Mutating a minibinder against a sterol-binding protein

The binder covers a mostly helical surface on a sterol-binding protein from the Terrabacteria group. Tryptophan, leucine and methionine side chains make this surface hydrophobic, with lysines and an aspartate nearby and a short strand alongside.

Target sequence: MATLEECQQAIDGLAQKIQESGDKSGLGERTLSCHVSDLDVTFHGTLRRGELVDVTTQPQPKAQIRFTATSDDLVAMVDGSLDMAKAWLTKRVKVEASMMDILKLKAML

Starting binder, a helical design of 86 residues: SEEDRELGIPNNVVIELQEQLVRLLKSVIRNMIKLVKEGELSKDAIKRGRKFIKLAIKVVFPKNRSRLRKLLKRYDKAVRKKIAAN

Every statement here about binding is drawn from computed structures, and neither structures nor outcomes have been measured. Each mutant is made from the best design so far, the incumbent, and compared with it.

Mutant 1. M32Y puts tyrosine in the binder's second helix, where Met32 rests against target Leu89. The mutant is predicted to bind far more weakly and is dropped. It has no reliable pose, but the rigid ring or its polar hydroxyl may suit this hydrophobic spot poorly.

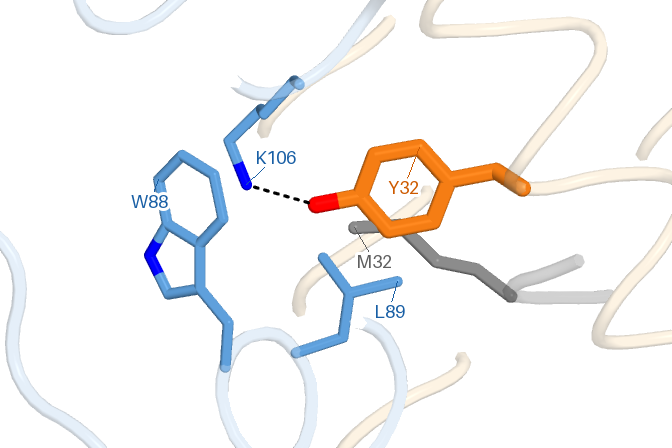
M32Y with target Trp88, Leu89 and Lys106, showing the old side chain in gray, the new one in orange and target residues in blue. The close-ups each come from a single predicted structure, whose polar contacts are dashed; a bond that most other predictions lack is treated as absent in the text.

Mutant 2. V28L, A45L and F52I exchange hydrophobic residues in the second and third helices. Val28 touches target Lys106, Ala45 meets Leu89 and Thr90, and Phe52 lies against Trp88 and Met99. Predicted binding is much weaker, with no dependable placement on the target. Hydrophobicity alone is apparently not enough, though no single mutation can be blamed.

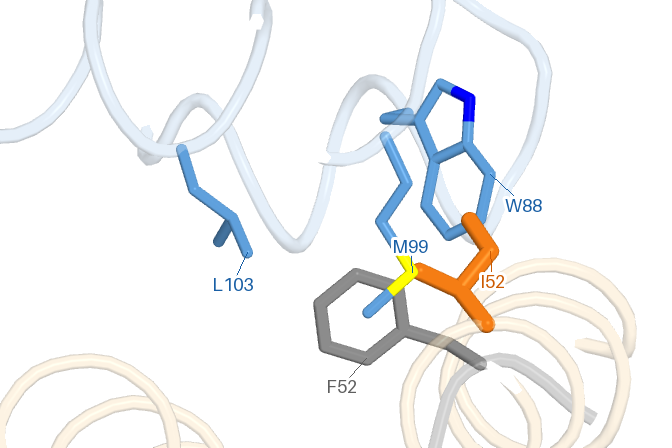
F52I overlaid on the incumbent's pose, with target Trp88, Met99 and Leu103.

Mutant 3. A45Q enlarges the third-helix alanine that sits against target Leu89 and Thr90. This mutant is expected to bind far more weakly. Its contacts are uncertain, but a space that suits a methyl group may be too tight for a long polar side chain.

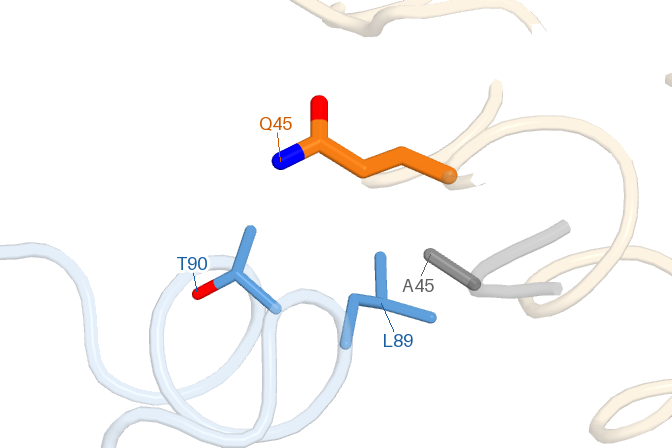
A45Q beside target Leu89 and Thr90.

Mutant 4. L41R changes the loop between the second and third helices, where Leu41 contacts target Leu89. Computed binding weakens sharply, and no clear pose emerges. Arginine probably brings a charge to a place better served by a nonpolar group.

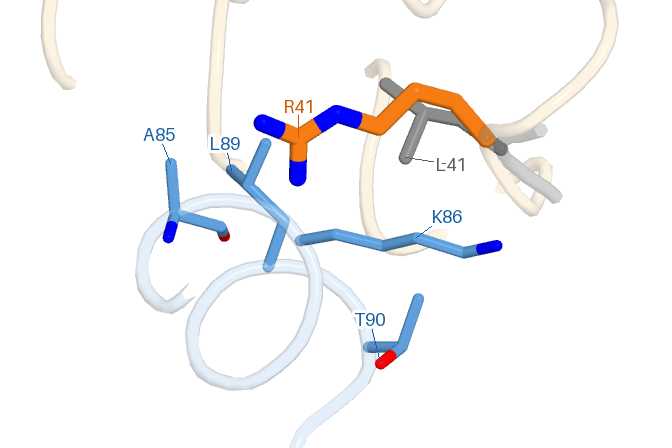
L41R placed on the incumbent's pose, near target Lys86, Leu89 and Thr90.

Mutant 5. L24A, L25R and F52N replace three large hydrophobic residues. Both second-helix leucines touch target Leu103, Leu24 also reaches Lys106 and Ala107, and Phe52 meets Trp88 and Met99. The design is predicted to bind much more weakly and cannot be placed with confidence. Losing so much nonpolar surface at once is a likely cause.

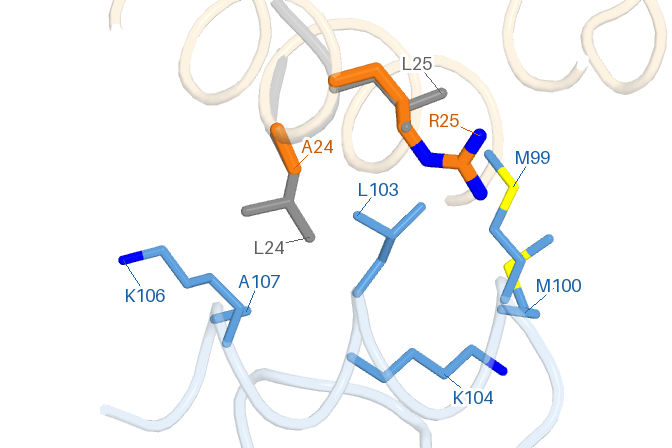
L24A and L25R on the incumbent's pose, with target Leu103, Lys106 and Ala107.

Mutant 6. K26E and K37P alter second-helix lysines with no lasting target contact, while L55V shortens a third-helix leucine touching target Met99. Modelled binding is far weaker, without a trustworthy pose. Proline could disturb the helix, or valine could fall short of Met99, but neither effect can be separated from the charge reversal.

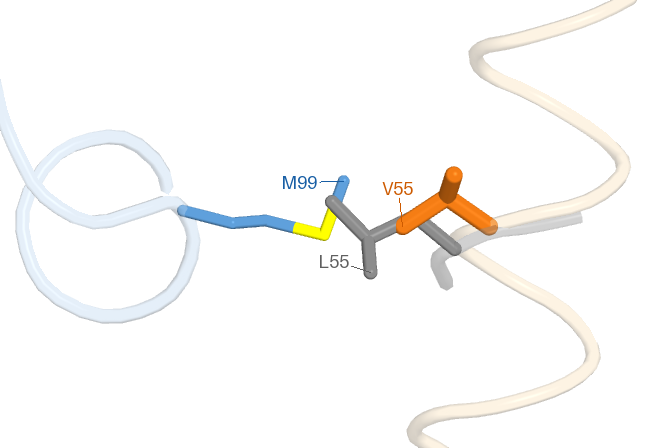
L55V beside target Met99.

Mutant 7. L24I, R48Q and A56W come together. Leu24 contacts target Leu103, Lys106 and Ala107, and Ala56 only grazes Met99. Binder Arg48, in the third helix, hydrogen-bonds to the backbone of target Trp88 and lies along Trp88, Leu89 and Lys91. The prediction is much weaker binding, with the interface unresolved. Loss of the arginine or crowding by the new tryptophan could contribute.

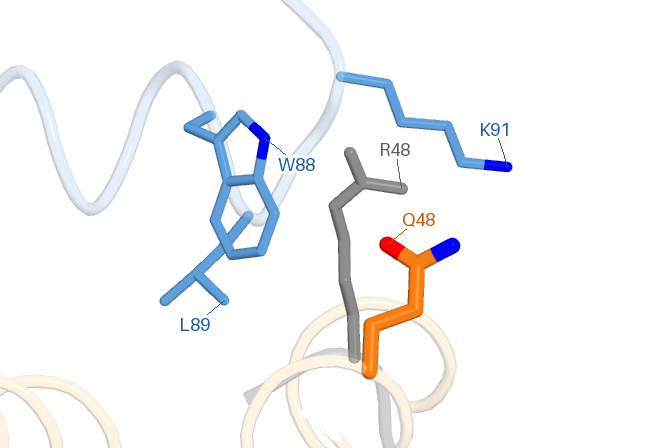
R48Q overlaid on the incumbent's pose, with target Trp88, Leu89 and Lys91.

Mutant 8. L35E, A45I and R48D affect the second-helix leucine against target Lys86, the alanine against Leu89 and Thr90, and the arginine bonded to Trp88. This combination is predicted to bind far more weakly and has no settled pose. Acids might seem suited to the nearby target lysines, but any attraction is probably outweighed by disrupted packing and hydrogen bonding.

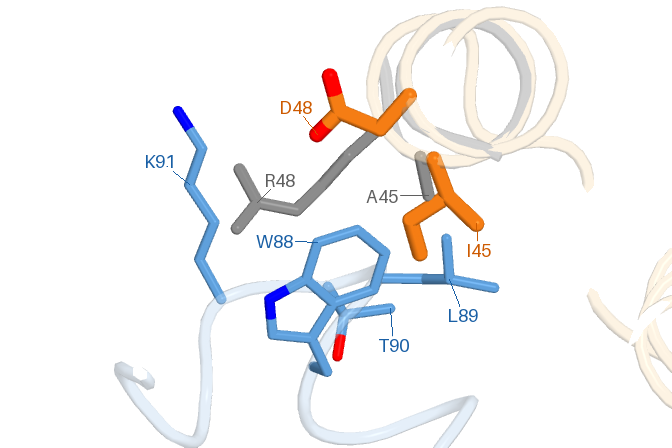
R48D and A45I on the incumbent's pose, with target Trp88, Leu89, Thr90 and Lys91.

Mutant 9. R48M keeps a long side chain against target Trp88 and Leu89 while removing the positive charge close to Lys91. Expected binding falls steeply, and the new contacts are unknown. Methionine cannot donate a hydrogen bond to the Trp88 backbone, which may matter more than relieving charge repulsion.

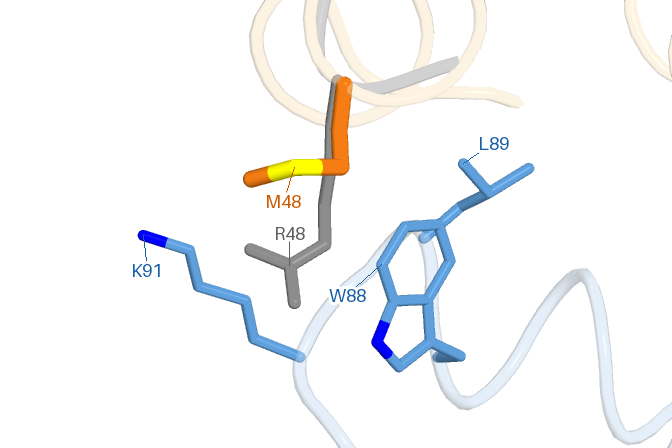
R48M placed on the incumbent's pose, near target Trp88, Leu89 and Lys91.

Mutant 10. R48A cuts the same arginine, which spans target Trp88, Leu89 and Lys91, back to a methyl group. It too is predicted to bind much more weakly, with no reliable pose. Together, the two single mutations suggest that this position needs both arginine's reach and its hydrogen-bonding tip.

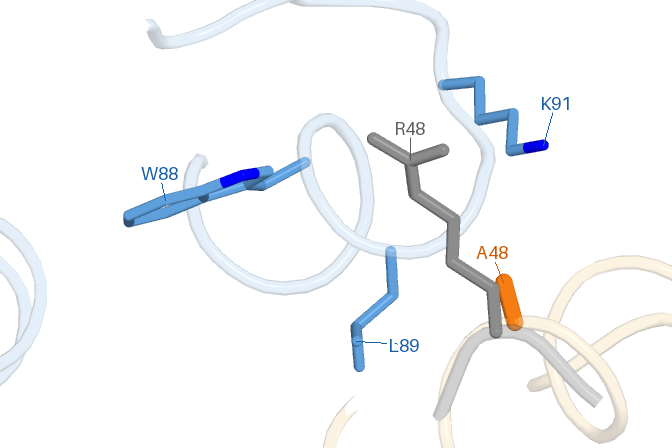
R48A with target Trp88, Leu89 and Lys91.

Mutant 11. M32L and L35R change the residues touching target Leu89 and Lys86, respectively, and D44E lengthens a third-helix aspartate with no persistent contact. Computed binding is far weaker, so the starting design remains the incumbent. The pose is uncertain, though repulsion between binder Arg35 and target Lys86 is one possible contributor.

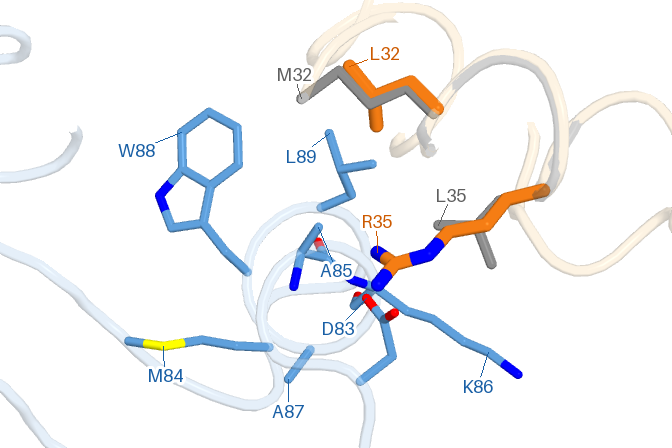
L35R and M32L on the incumbent's pose, with target Ala85, Lys86, Trp88 and Leu89.

Mutant 12. M32F puts phenylalanine in place of the methionine resting against target Leu89. The mutant is predicted to bind far more tightly and becomes the incumbent. Phe32 keeps the Leu89 contact and adds target Ala85 and Trp88, while binder Ala45 loses touch with Thr90. The flat ring appears to fill this hydrophobic site better. Tyrosine differs only by a hydroxyl, so that group, probably crowded or buried without a partner, is the likely problem in M32Y.

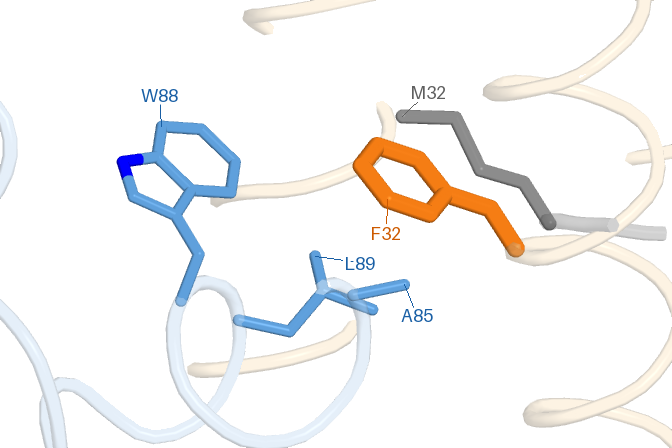
M32F with target Ala85, Trp88 and Leu89.

Mutant 13. S1D, F32I and L35E replace the terminal serine that brushes target Met100, the ring against Ala85, Trp88 and Leu89, and the leucine now against Ala85 and Lys86. Much weaker binding is predicted, and no dependable pose remains. Branched isoleucine may not cover what the ring does, though the new acids could share the blame.

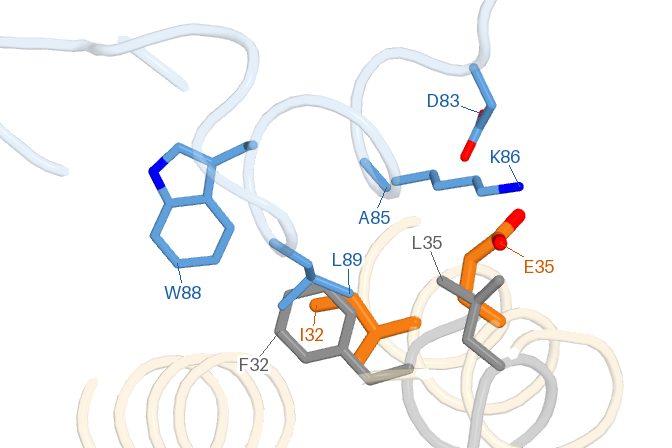
L35E and F32I near target Ala85, Lys86, Trp88 and Leu89.

Mutant 14. K82Q neutralizes a fourth-helix lysine that makes no regular contact with the target. The mutant is expected to bind more weakly and is set aside. Gln82 also stays out of the interface, yet binder Phe32 loses target Ala85 and Trp88. Meanwhile, binder Leu24 trades Lys106 for Ala107, Leu21 gains Met100, and Val28 gains Lys106. Poorer ring packing may account for the result, but the contacts do not explain how this mutation would cause it.

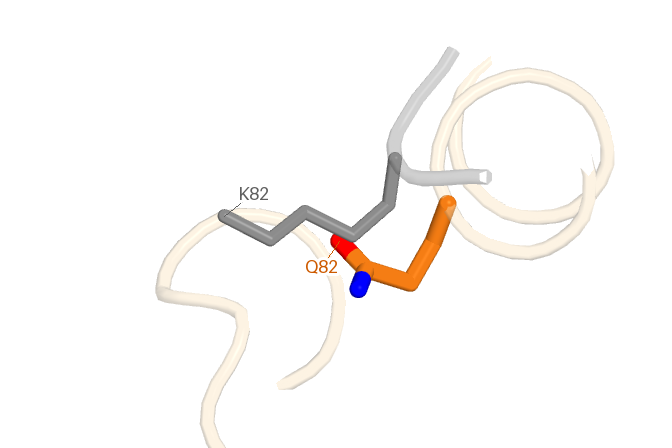
K82Q with the old binder laid onto the new pose and no target residue close enough to draw.

Mutant 15. N11D changes a loop residue without a stable target contact, while L21D and N31Q change the second helix. Leu21 rests on target Leu103, and Asn31 now only skims Ala85. This design is predicted to bind more tightly, and all three mutations join Phe32 in the incumbent. Asp21 forms a salt bridge with target Lys104, and Gln31 hydrogen-bonds to target Asp83. The pose shifts: binder Glu6 meets target Lys94 and Val95 and hydrogen-bonds to the Val95 backbone, while binder Leu24 leaves Lys106. Polar pairing around the hydrophobic center plausibly helps, but no mutation can be credited alone.

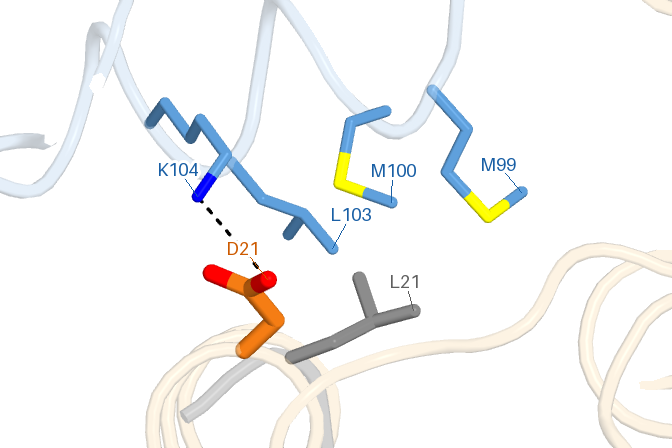
L21D with target Met99, Met100, Leu103 and Lys104.

Mutant 16. F61K in a loop and K82Q and I83E in the fourth helix alter residues with no sustained target contact. Predicted binding is essentially unchanged, and the incumbent stays. The replacements do not engage the target either, and a backbone hydrogen bond between binder Gly8 and target Ala97 disappears. The contacts leave unexplained why the earlier cost of K82Q does not show here.

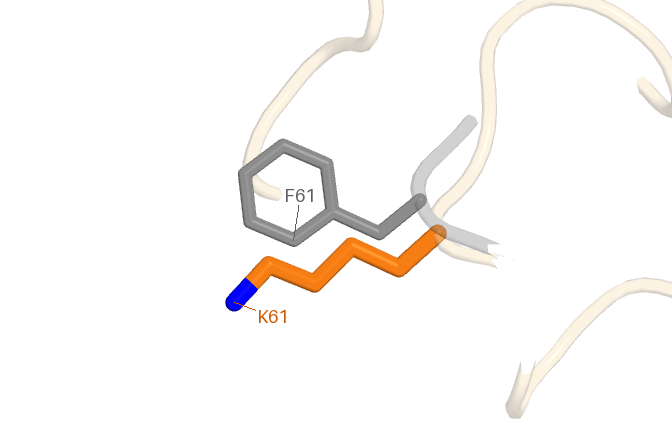
F61K, with no target residue near enough to draw.

The best design overall is mutant 15, which carries N11D, L21D, N31Q and M32F. It has a confidently modelled interface and is predicted to bind far more tightly than the starting binder.

Final sequence: SEEDRELGIPDNVVIELQEQDVRLLKSVIRQFIKLVKEGELSKDAIKRGRKFIKLAIKVVFPKNRSRLRKLLKRYDKAVRKKIAAN

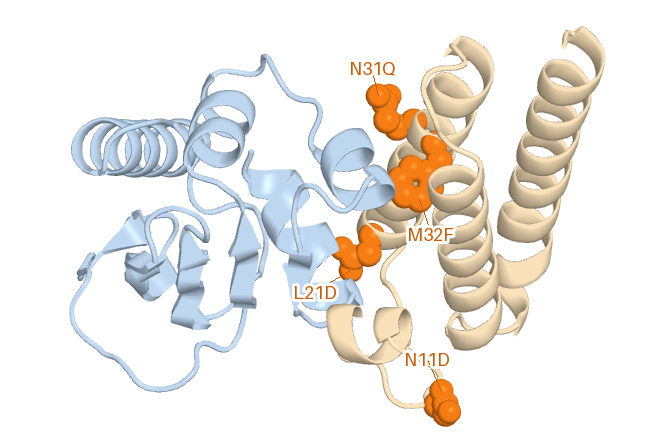
The final complex, with the target in pale blue, the binder in pale orange and side chains that differ from the start as orange spheres.

Against this target, the predictions favor close nonpolar packing around Ala85, Trp88 and Leu89. The clearest preferences in the binder are phenylalanine at 32, leucine at 41, a small alanine at 45, and arginine at 48 to reach the target's Trp88 backbone. Binder Leu24, Leu25, Val28, Leu35, Phe52 and Leu55 extend the packing across target Lys86, Met99, Leu103 and Lys106. They appear worth keeping, although they are only ever mutated in combination.

Around that center, the predictions favor a set of polar partners, with binder Asp21 facing target Lys104 and Gln31 facing Asp83. The best model also pairs binder Glu40 with target Lys86 and joins binder residues 6 to 8 to target Ala97 and Ser98 through backbone hydrogen bonds, though no mutation tests these directly. The computed outcomes argue against tyrosine at 32, arginine at 41, a larger side chain at 45, and giving up Arg48 merely because a target lysine is nearby.